Side-chain swaps in a minibinder against chloroplastic ATP synthase subunit delta

The target was the chloroplastic ATP synthase subunit delta of Guillardia theta.

Target sequence: MIAMNNKLAQPYAMAFLEFSLDAKQTLDTTIADLTQIKTILHDSVDLSKTLSNPLLSIKAKKEVIKAIFEPNISKNTLKFLLVLCDRGRSANLSSIIDNTIELAYKKASIEIAYVTTATAFSSNQQEALVEKLKSMTSTEQIKLNITVDKTLIGGFKVQIGSKVIDTSIQGQLRQLASHLGSSAI

Starting binder sequence: MSKKEKIKEYKKLAKKYGYDSVEDYIYNYKYKDYSEEQKEEAVMQYNHLEVAYDLEELDKKDN

In silico complex, binder last:
């Protein structure tokens, strides 16, 4: 047995994205389809158990997938799910879907900013953060992934790529002072 | 070699050497003396090949 679940997901994700783009399906449509699949899998324990059940035939699992997803997702995305069943990867579907979404954002040149915050952000605060991050990183599109962590004393932390921005009271003052001082270049 | 031919040869060899899957054949036999990273890469390349082929074949059936 191969002990590389994330690395097993990557080749499936890459092959599907190449296929869907060759078939003229937009990344927007692909991301919407995959997000819908993710939501349905998360919300239905019975579906997840069925797809993980090694006693069910591949044919039975494919019929379940068609019944649930065929009305709701594109034909090309459905083909991907059916191929995953043929490959015996229906138990790993959630992991493969997550990896595919991440790779799709990467191909769309969307950076994901992982925000950990003491208190939830309003829509206006989220928009302001996105605009600030675009300015700081020279990135055209940023999507926020926000987690509330009440153990933070105050402020928030942002990770984007390899960069970490800590906006705790003391870190916030130091980072703003540093960025203002470096704007000459 | 075509994707179909490459996949067929891998399946033939996996069966010949007693493996239930091509991935196990690659990891445990063909690349057994390679680093873990090289084994993982070889398995990833095969998985990409087979999924790409399977998608192409399923798409042809719709035509």
């Amino acid at each position: 047995m191969i002990a590389m679940n994330n690395k097993l997901a990557q080749p499936y994700a890459m092959a599907f994205l190449e296929f869907s783009l060759d078939a003229k399906q937009t990344l927007d449509t692909t991301i919407a389809d995959l997000t819908q699949i993710k939501t349905i899998l998360h919300d239905s324990v019975d579906l997840s158990k069925t797809l993980s059940n090694p006693l069910l035939s591949i044919k039975a699992k494919k019929e379940v997938i068609k019944a649930i997803f065929e009305p709701n997702i594109s034909k090309n995305t459905l083909k991907f799910l059916l191929v995953l069943c043929d490959r015996g990867r229906s138990a790993n579907l959630s992991s493969i879907i997550d990896n595919t979404i991440e790779l799709a954002y990467k191909k769309a040149s969307i950076e994901i900013a992982y925000v950990t915050t003491a208190t939830a952000f309003s829509s206006n605060q989220q928009e302001a953060l996105v605009e600030k991050l675009k300015s700081m990183t020279s990135t055209e599109q940023i999507k926020l992934n926000i987690t509330v962590d009440k153990t933070l004393i105050g402020g928030f932390k942002v990770q984007i790529g390899s960069k970490v921005i800590d906006t705790s009271i003391q870190g916030q003052l130091r980072q703003l002072a540093s960025h203002l001082g470096s704007s000459a270049i | 070699m075509s994707k179909k031919e490459k996949i067929k040869e891998y399946k033939k060899l996996a069966k010949k050497y007693g493996y239930d899957s091509v991935e196990d054949y690659i990891y445990n036999y063909k690349y057994k003396d390679y680093s873990e990273e090289q084994k993982e890469e070889a398995v990833m390349q095969y998985n990409h090949l087979e999924v790409a082929y399977d998608l192409e074949e399923l798409d042809k059936k719709d035509n």

All structures and effects on binding described here were computed rather than measured.

With the E23->D swap in place, the binder was predicted to bind the target about as before. E23, in the binder's second helix, had formed salt bridges with target R87 and R89. The shorter aspartate kept the charge but made no stable contact, suggesting that these bridges contributed little. The starting design remained the parent sequence.

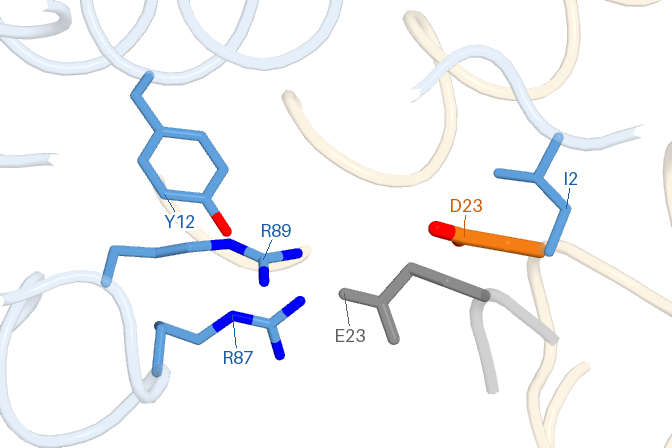
Binder swap E23->D with target I2, Y12, R87 and R89; close-ups show the old side chain in gray, the new one in orange and target residues in blue. In every panel, a dashed line is a polar contact in that particular model; only those that persist from model to model count as bonds in the text.

When D59->L was applied, predicted binding weakened sharply. D59, in the binder's third helix, had rested against target F19 and paired with target K79. With leucine there, the binder could not be placed reliably on the target. A larger, nonpolar side chain probably suited the neighboring lysine poorly, and the swap was dropped.

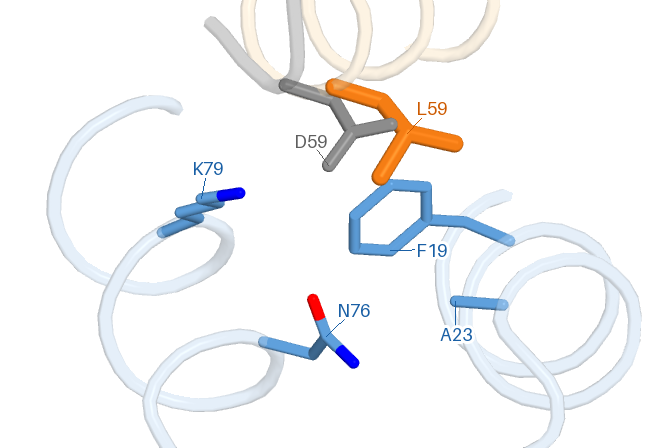
Binder swap D59->L with target F19, A23, N76 and K79.

The D59->E variant was computed to be detrimental. Glutamate still touched target F19 but lost the salt bridge to target K79, and binder N47 lost its hydrogen bond to target R87. Since the charge was unchanged, the extra length seemed to be the difficulty. The parent sequence kept D59.

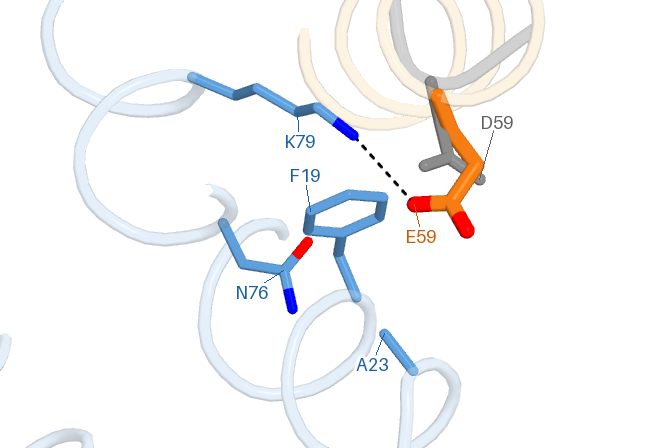
Binder swap D59->E with target F19, A23, N76 and K79.

With Y46->A made, the binder was expected to bind about equally well. Y46, in the third helix, had only grazed target R87, and alanine made no lasting contact. The bridge from binder E23 to target R87 and the contact of binder M44 with target K7 also disappeared. The aromatic ring appeared dispensable, but the swap offered no advantage and was not kept.

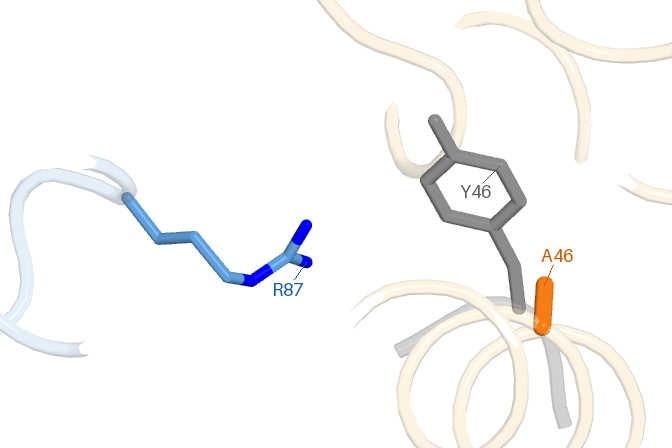
Binder swap Y46->A with target R87.

M44->K was predicted to be binding-neutral. In the third helix, methionine had lain against target K7, Q10 and P11. Lysine retained only P11, and binder E40 stopped packing against target K7. The hydrocarbon part of lysine may have substituted adequately for methionine over the proline. The parent sequence was unchanged.

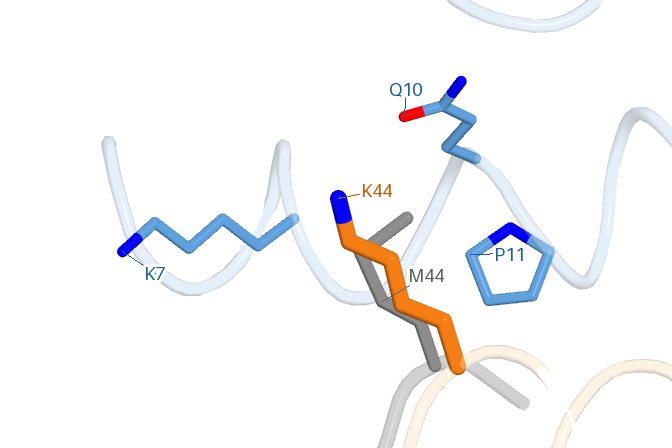
Binder swap M44->K with target K7, Q10 and P11.

Once E40->I/N47->H/H48->Q/D59->S was introduced into the third helix, the binder was predicted to bind more tightly. I40 exchanged the glutamate's packing and salt bridge with target K7 for a nonpolar contact with target M4. H47 stayed on target P11 but gave up the asparagine's contact with target Y12 and its hydrogen bond to target R87. Q48 kept target P11 and A15 while losing the histidine's contact with M14 and hydrogen bond to E18.

Binder S59 remained against target F19 and replaced the salt bridge to target K79 with a hydrogen bond, so a short polar residue appeared workable there even without a charge. Target R87 gained a bridge to binder D54 and lost the one to binder E23. No single swap could be credited, and all four entered the new parent sequence.

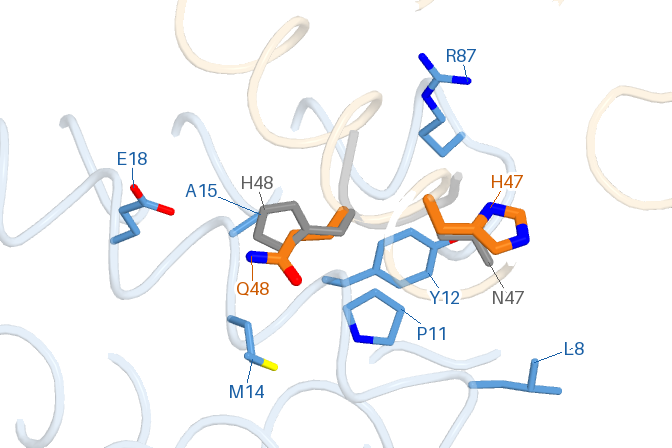
Binder swaps H48->Q and N47->H with target L8, P11, Y12, M14, A15, E18 and R87.

When E23->D was applied to this new parent sequence, predicted binding strengthened. Neither glutamate nor aspartate held a stable contact with the target here, so the contacts did not explain the gain. The same swap had been neutral earlier, indicating that its computed effect depended on the surrounding sequence. D23 was carried forward.

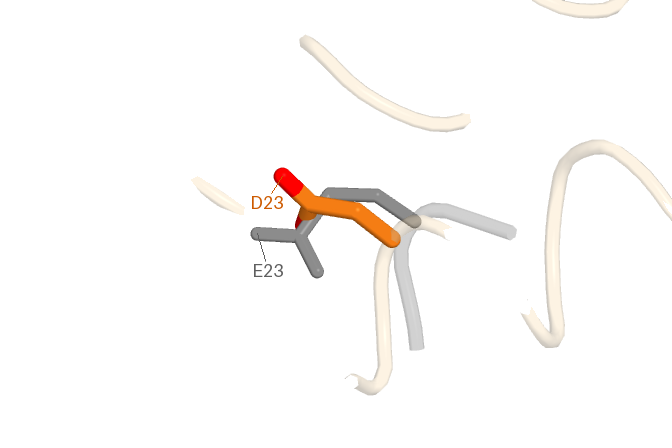
Binder swap E23->D, with no target residue near enough to be drawn.

The E50->L variant was computed to be beneficial. E50, in the third helix, had both packed against target R87 and formed a salt bridge with it; leucine kept only the packing. Arginine has a hydrocarbon stem that a nonpolar neighbor can cover, and with binder D54 already pairing with its charge, a further acid may have been unnecessary. L50 joined the parent sequence.

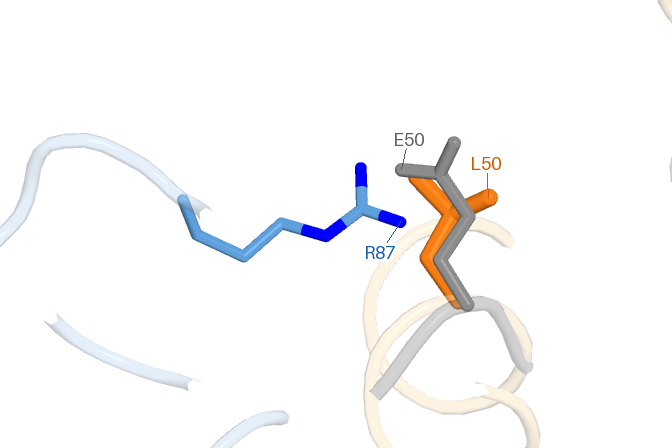
Binder swap E50->L with target R87.

With V51->N made, the binder was expected to bind far worse. V51, midway along the third helix, had nestled against target Y12, A15 and V83, whereas the variant yielded no dependable bound arrangement. Asparagine is close to valine in size, but its amide needs hydrogen-bond partners that this largely nonpolar patch probably could not supply. V51 was retained.

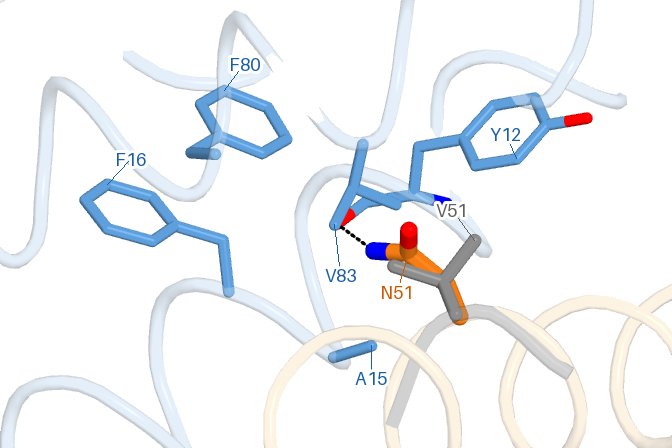
Binder swap V51->N with target Y12, A15, F16, F80 and V83.

M44->E/L50->K/L55->M/S59->L was a large predicted loss for binding. In the parent sequence, M44 had contacted target Q10 and P11, L50 target R87, and S59 target F19, while L55 sat among target F16, F19, K79, F80 and V83. The variant's position on the target was uncertain. K50 may have repelled the arginine, M55 may have fitted less snugly, and L59 had already been unfavorable alone, but the causes could not be separated. None of the swaps was kept.

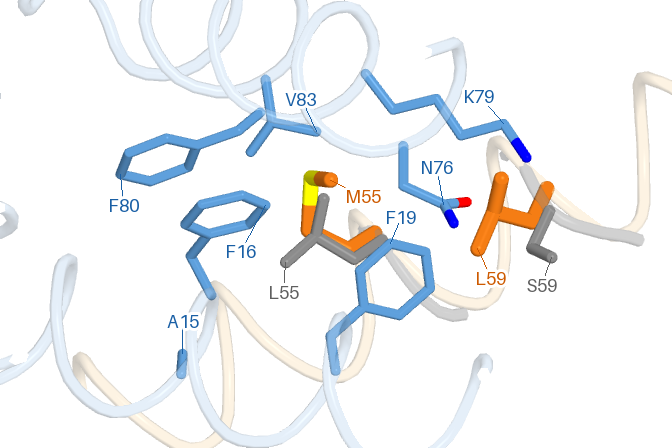
Binder swaps L55->M and S59->L, overlaid on the parent sequence's pose, with target A15, F16, F19, N76, K79, F80 and V83.

With D24->E in place, the binder was predicted to bind much as before. D24, in the second helix, had touched target M1 and hydrogen-bonded to the backbone of target I2, and glutamate did the same. This loop at the start of the target chain apparently accommodated either length of acid. The parent sequence kept D24.

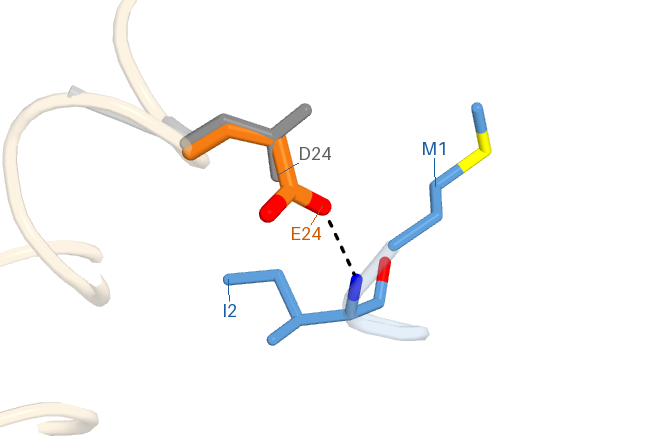
Binder swap D24->E with target M1 and I2.

When Y27->I/I40->L/E56->K/S59->T was applied, predicted binding weakened greatly. In the second helix, I27 lost the tyrosine's contact with target I2, and binder D24 also let go of target M1 and I2. L40 preserved the contacts that isoleucine made with target M4 and K7 in the parent sequence. K56 lost the glutamate's marginal contact with target F19, and T59 left F19 while hydrogen-bonding to target K79. A loosened hold on the target's opening loop was a plausible cause, although no swap was isolated. The variant was discarded.

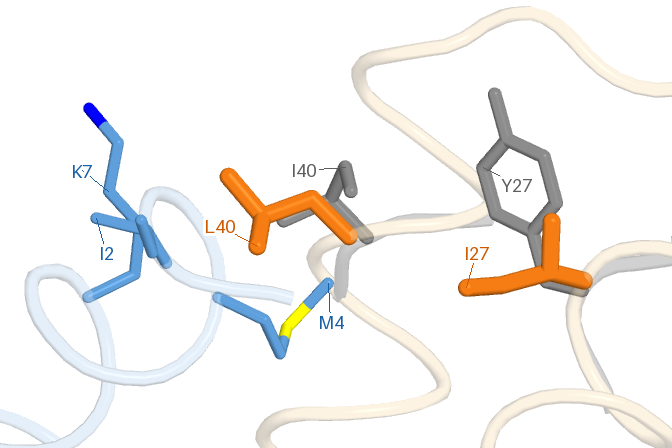
Binder swaps I40->L and Y27->I with target I2, M4 and K7.

The D23->S/A52->E/D54->V/L58->W variant was computed to be strongly detrimental. Binder D23 had only brushed target I2 and M4, and binder A52 target A15. D54 had lain against target V83 and bridged to R87, and L58 had rested on target K79. No credible complex emerged for the variant. Removing the partner of R87, putting a charge near A15 or adding tryptophan's bulk could each have contributed. The parent sequence stood.

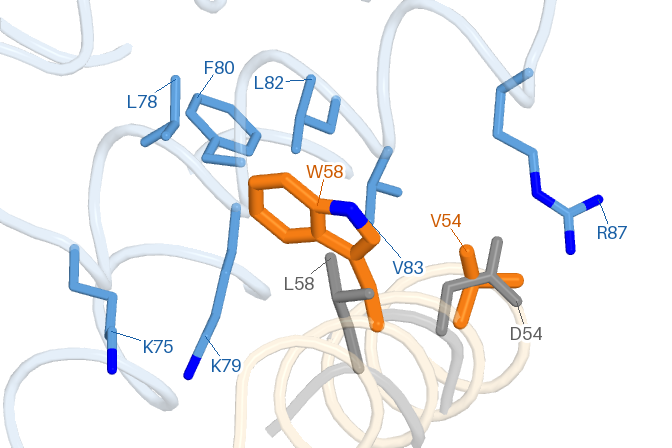
Binder swaps L58->W and D54->V, overlaid on the parent sequence's pose, with target K75, L78, K79, F80, L82, V83 and R87.

With S21->V/V43->Y/H47->F/D62->Y made, the binder was expected to bind much worse. S21, in a binder loop, had been just within reach of target M1. In the third helix, V43 had touched target M4, H47 had by now settled against target L8, and D62 had contacted target K75 and paired with K79. The variant's binding mode was unresolved. Crowding by the aromatic rings or loss of the acid beside the lysines might have been responsible, and the swaps were set aside together.

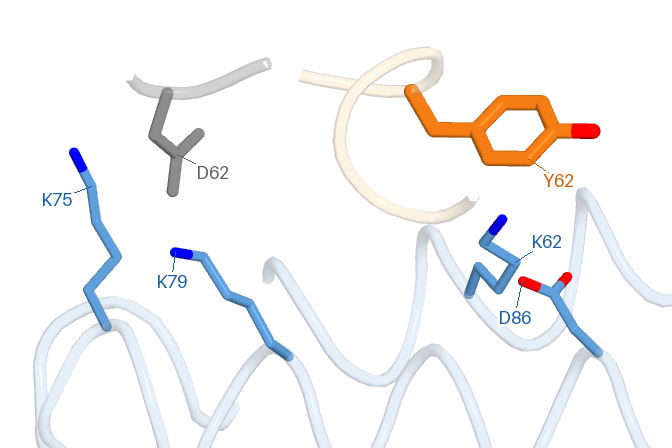
Binder swap D62->Y, overlaid on the parent sequence's pose, with target K62, K75, K79 and D86.

D24->F was a large predicted loss for binding. Phenylalanine, whose side chain cannot form the aspartate's hydrogen bond to the backbone of target I2, also lost target M1. Binder I40 left target K7, and new packing and a hydrogen bond between binder H47 and target Y12 did not compensate. Together with the neutral glutamate swap, this suggested that the position needed a hydrogen-bond acceptor. D24 was retained.

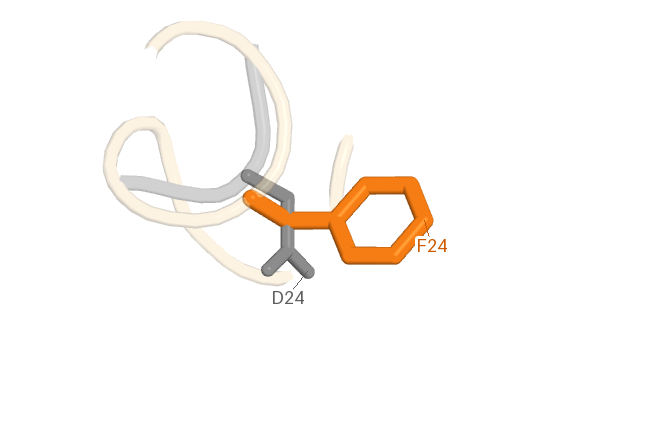
Binder swap D24->F, with the parent sequence overlaid on the variant's pose and no target residue near enough to be drawn.

The best design overall carried E23->D/E40->I/N47->H/H48->Q/E50->L/D59->S. It was predicted to bind far better than the starting design, with a confidently modelled interface.

Final binder sequence: MSKKEKIKEYKKLAKKYGYDSVDDYIYNYKYKDYSEEQKIEAVMQYHQLLVAYDLEELSKKDN

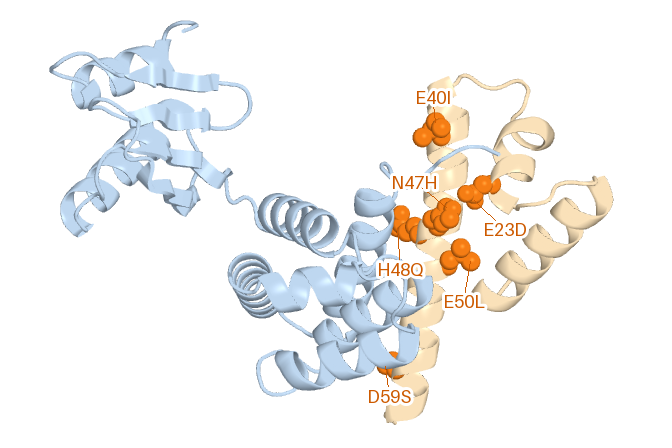
The final complex, with the target in pale blue, the binder in pale orange and side chains differing from the start as orange spheres.

The predictions favored a binder helix that laid nonpolar side chains along the target's helical face: V51 against target Y12, A15 and V83, and L55 against the patch around target F16, F19 and F80. Binder M44 and Q48 covered the region around target P11, with H47 on target L8, although position 44 tolerated lysine. At the basic edge, the favored arrangement placed binder L50 and L58 against target R87 and K79, with the acids D54 and D62 pairing with those charges. The target's opening loop was best met by an acid at binder position 24, supported by Y27, I40 and V43. Of these positions, only 24, 44, 50 and 51 were probed singly, so the other preferences were less certain.

The predictions disfavored a polar amide at binder position 51, an aromatic ring at 24, and leucine or glutamate at 59, where the short, polar aspartate and serine were accommodated. They also gave no reason to preserve every salt bridge, since those from binder positions 23 and 50 could be given up without a computed cost.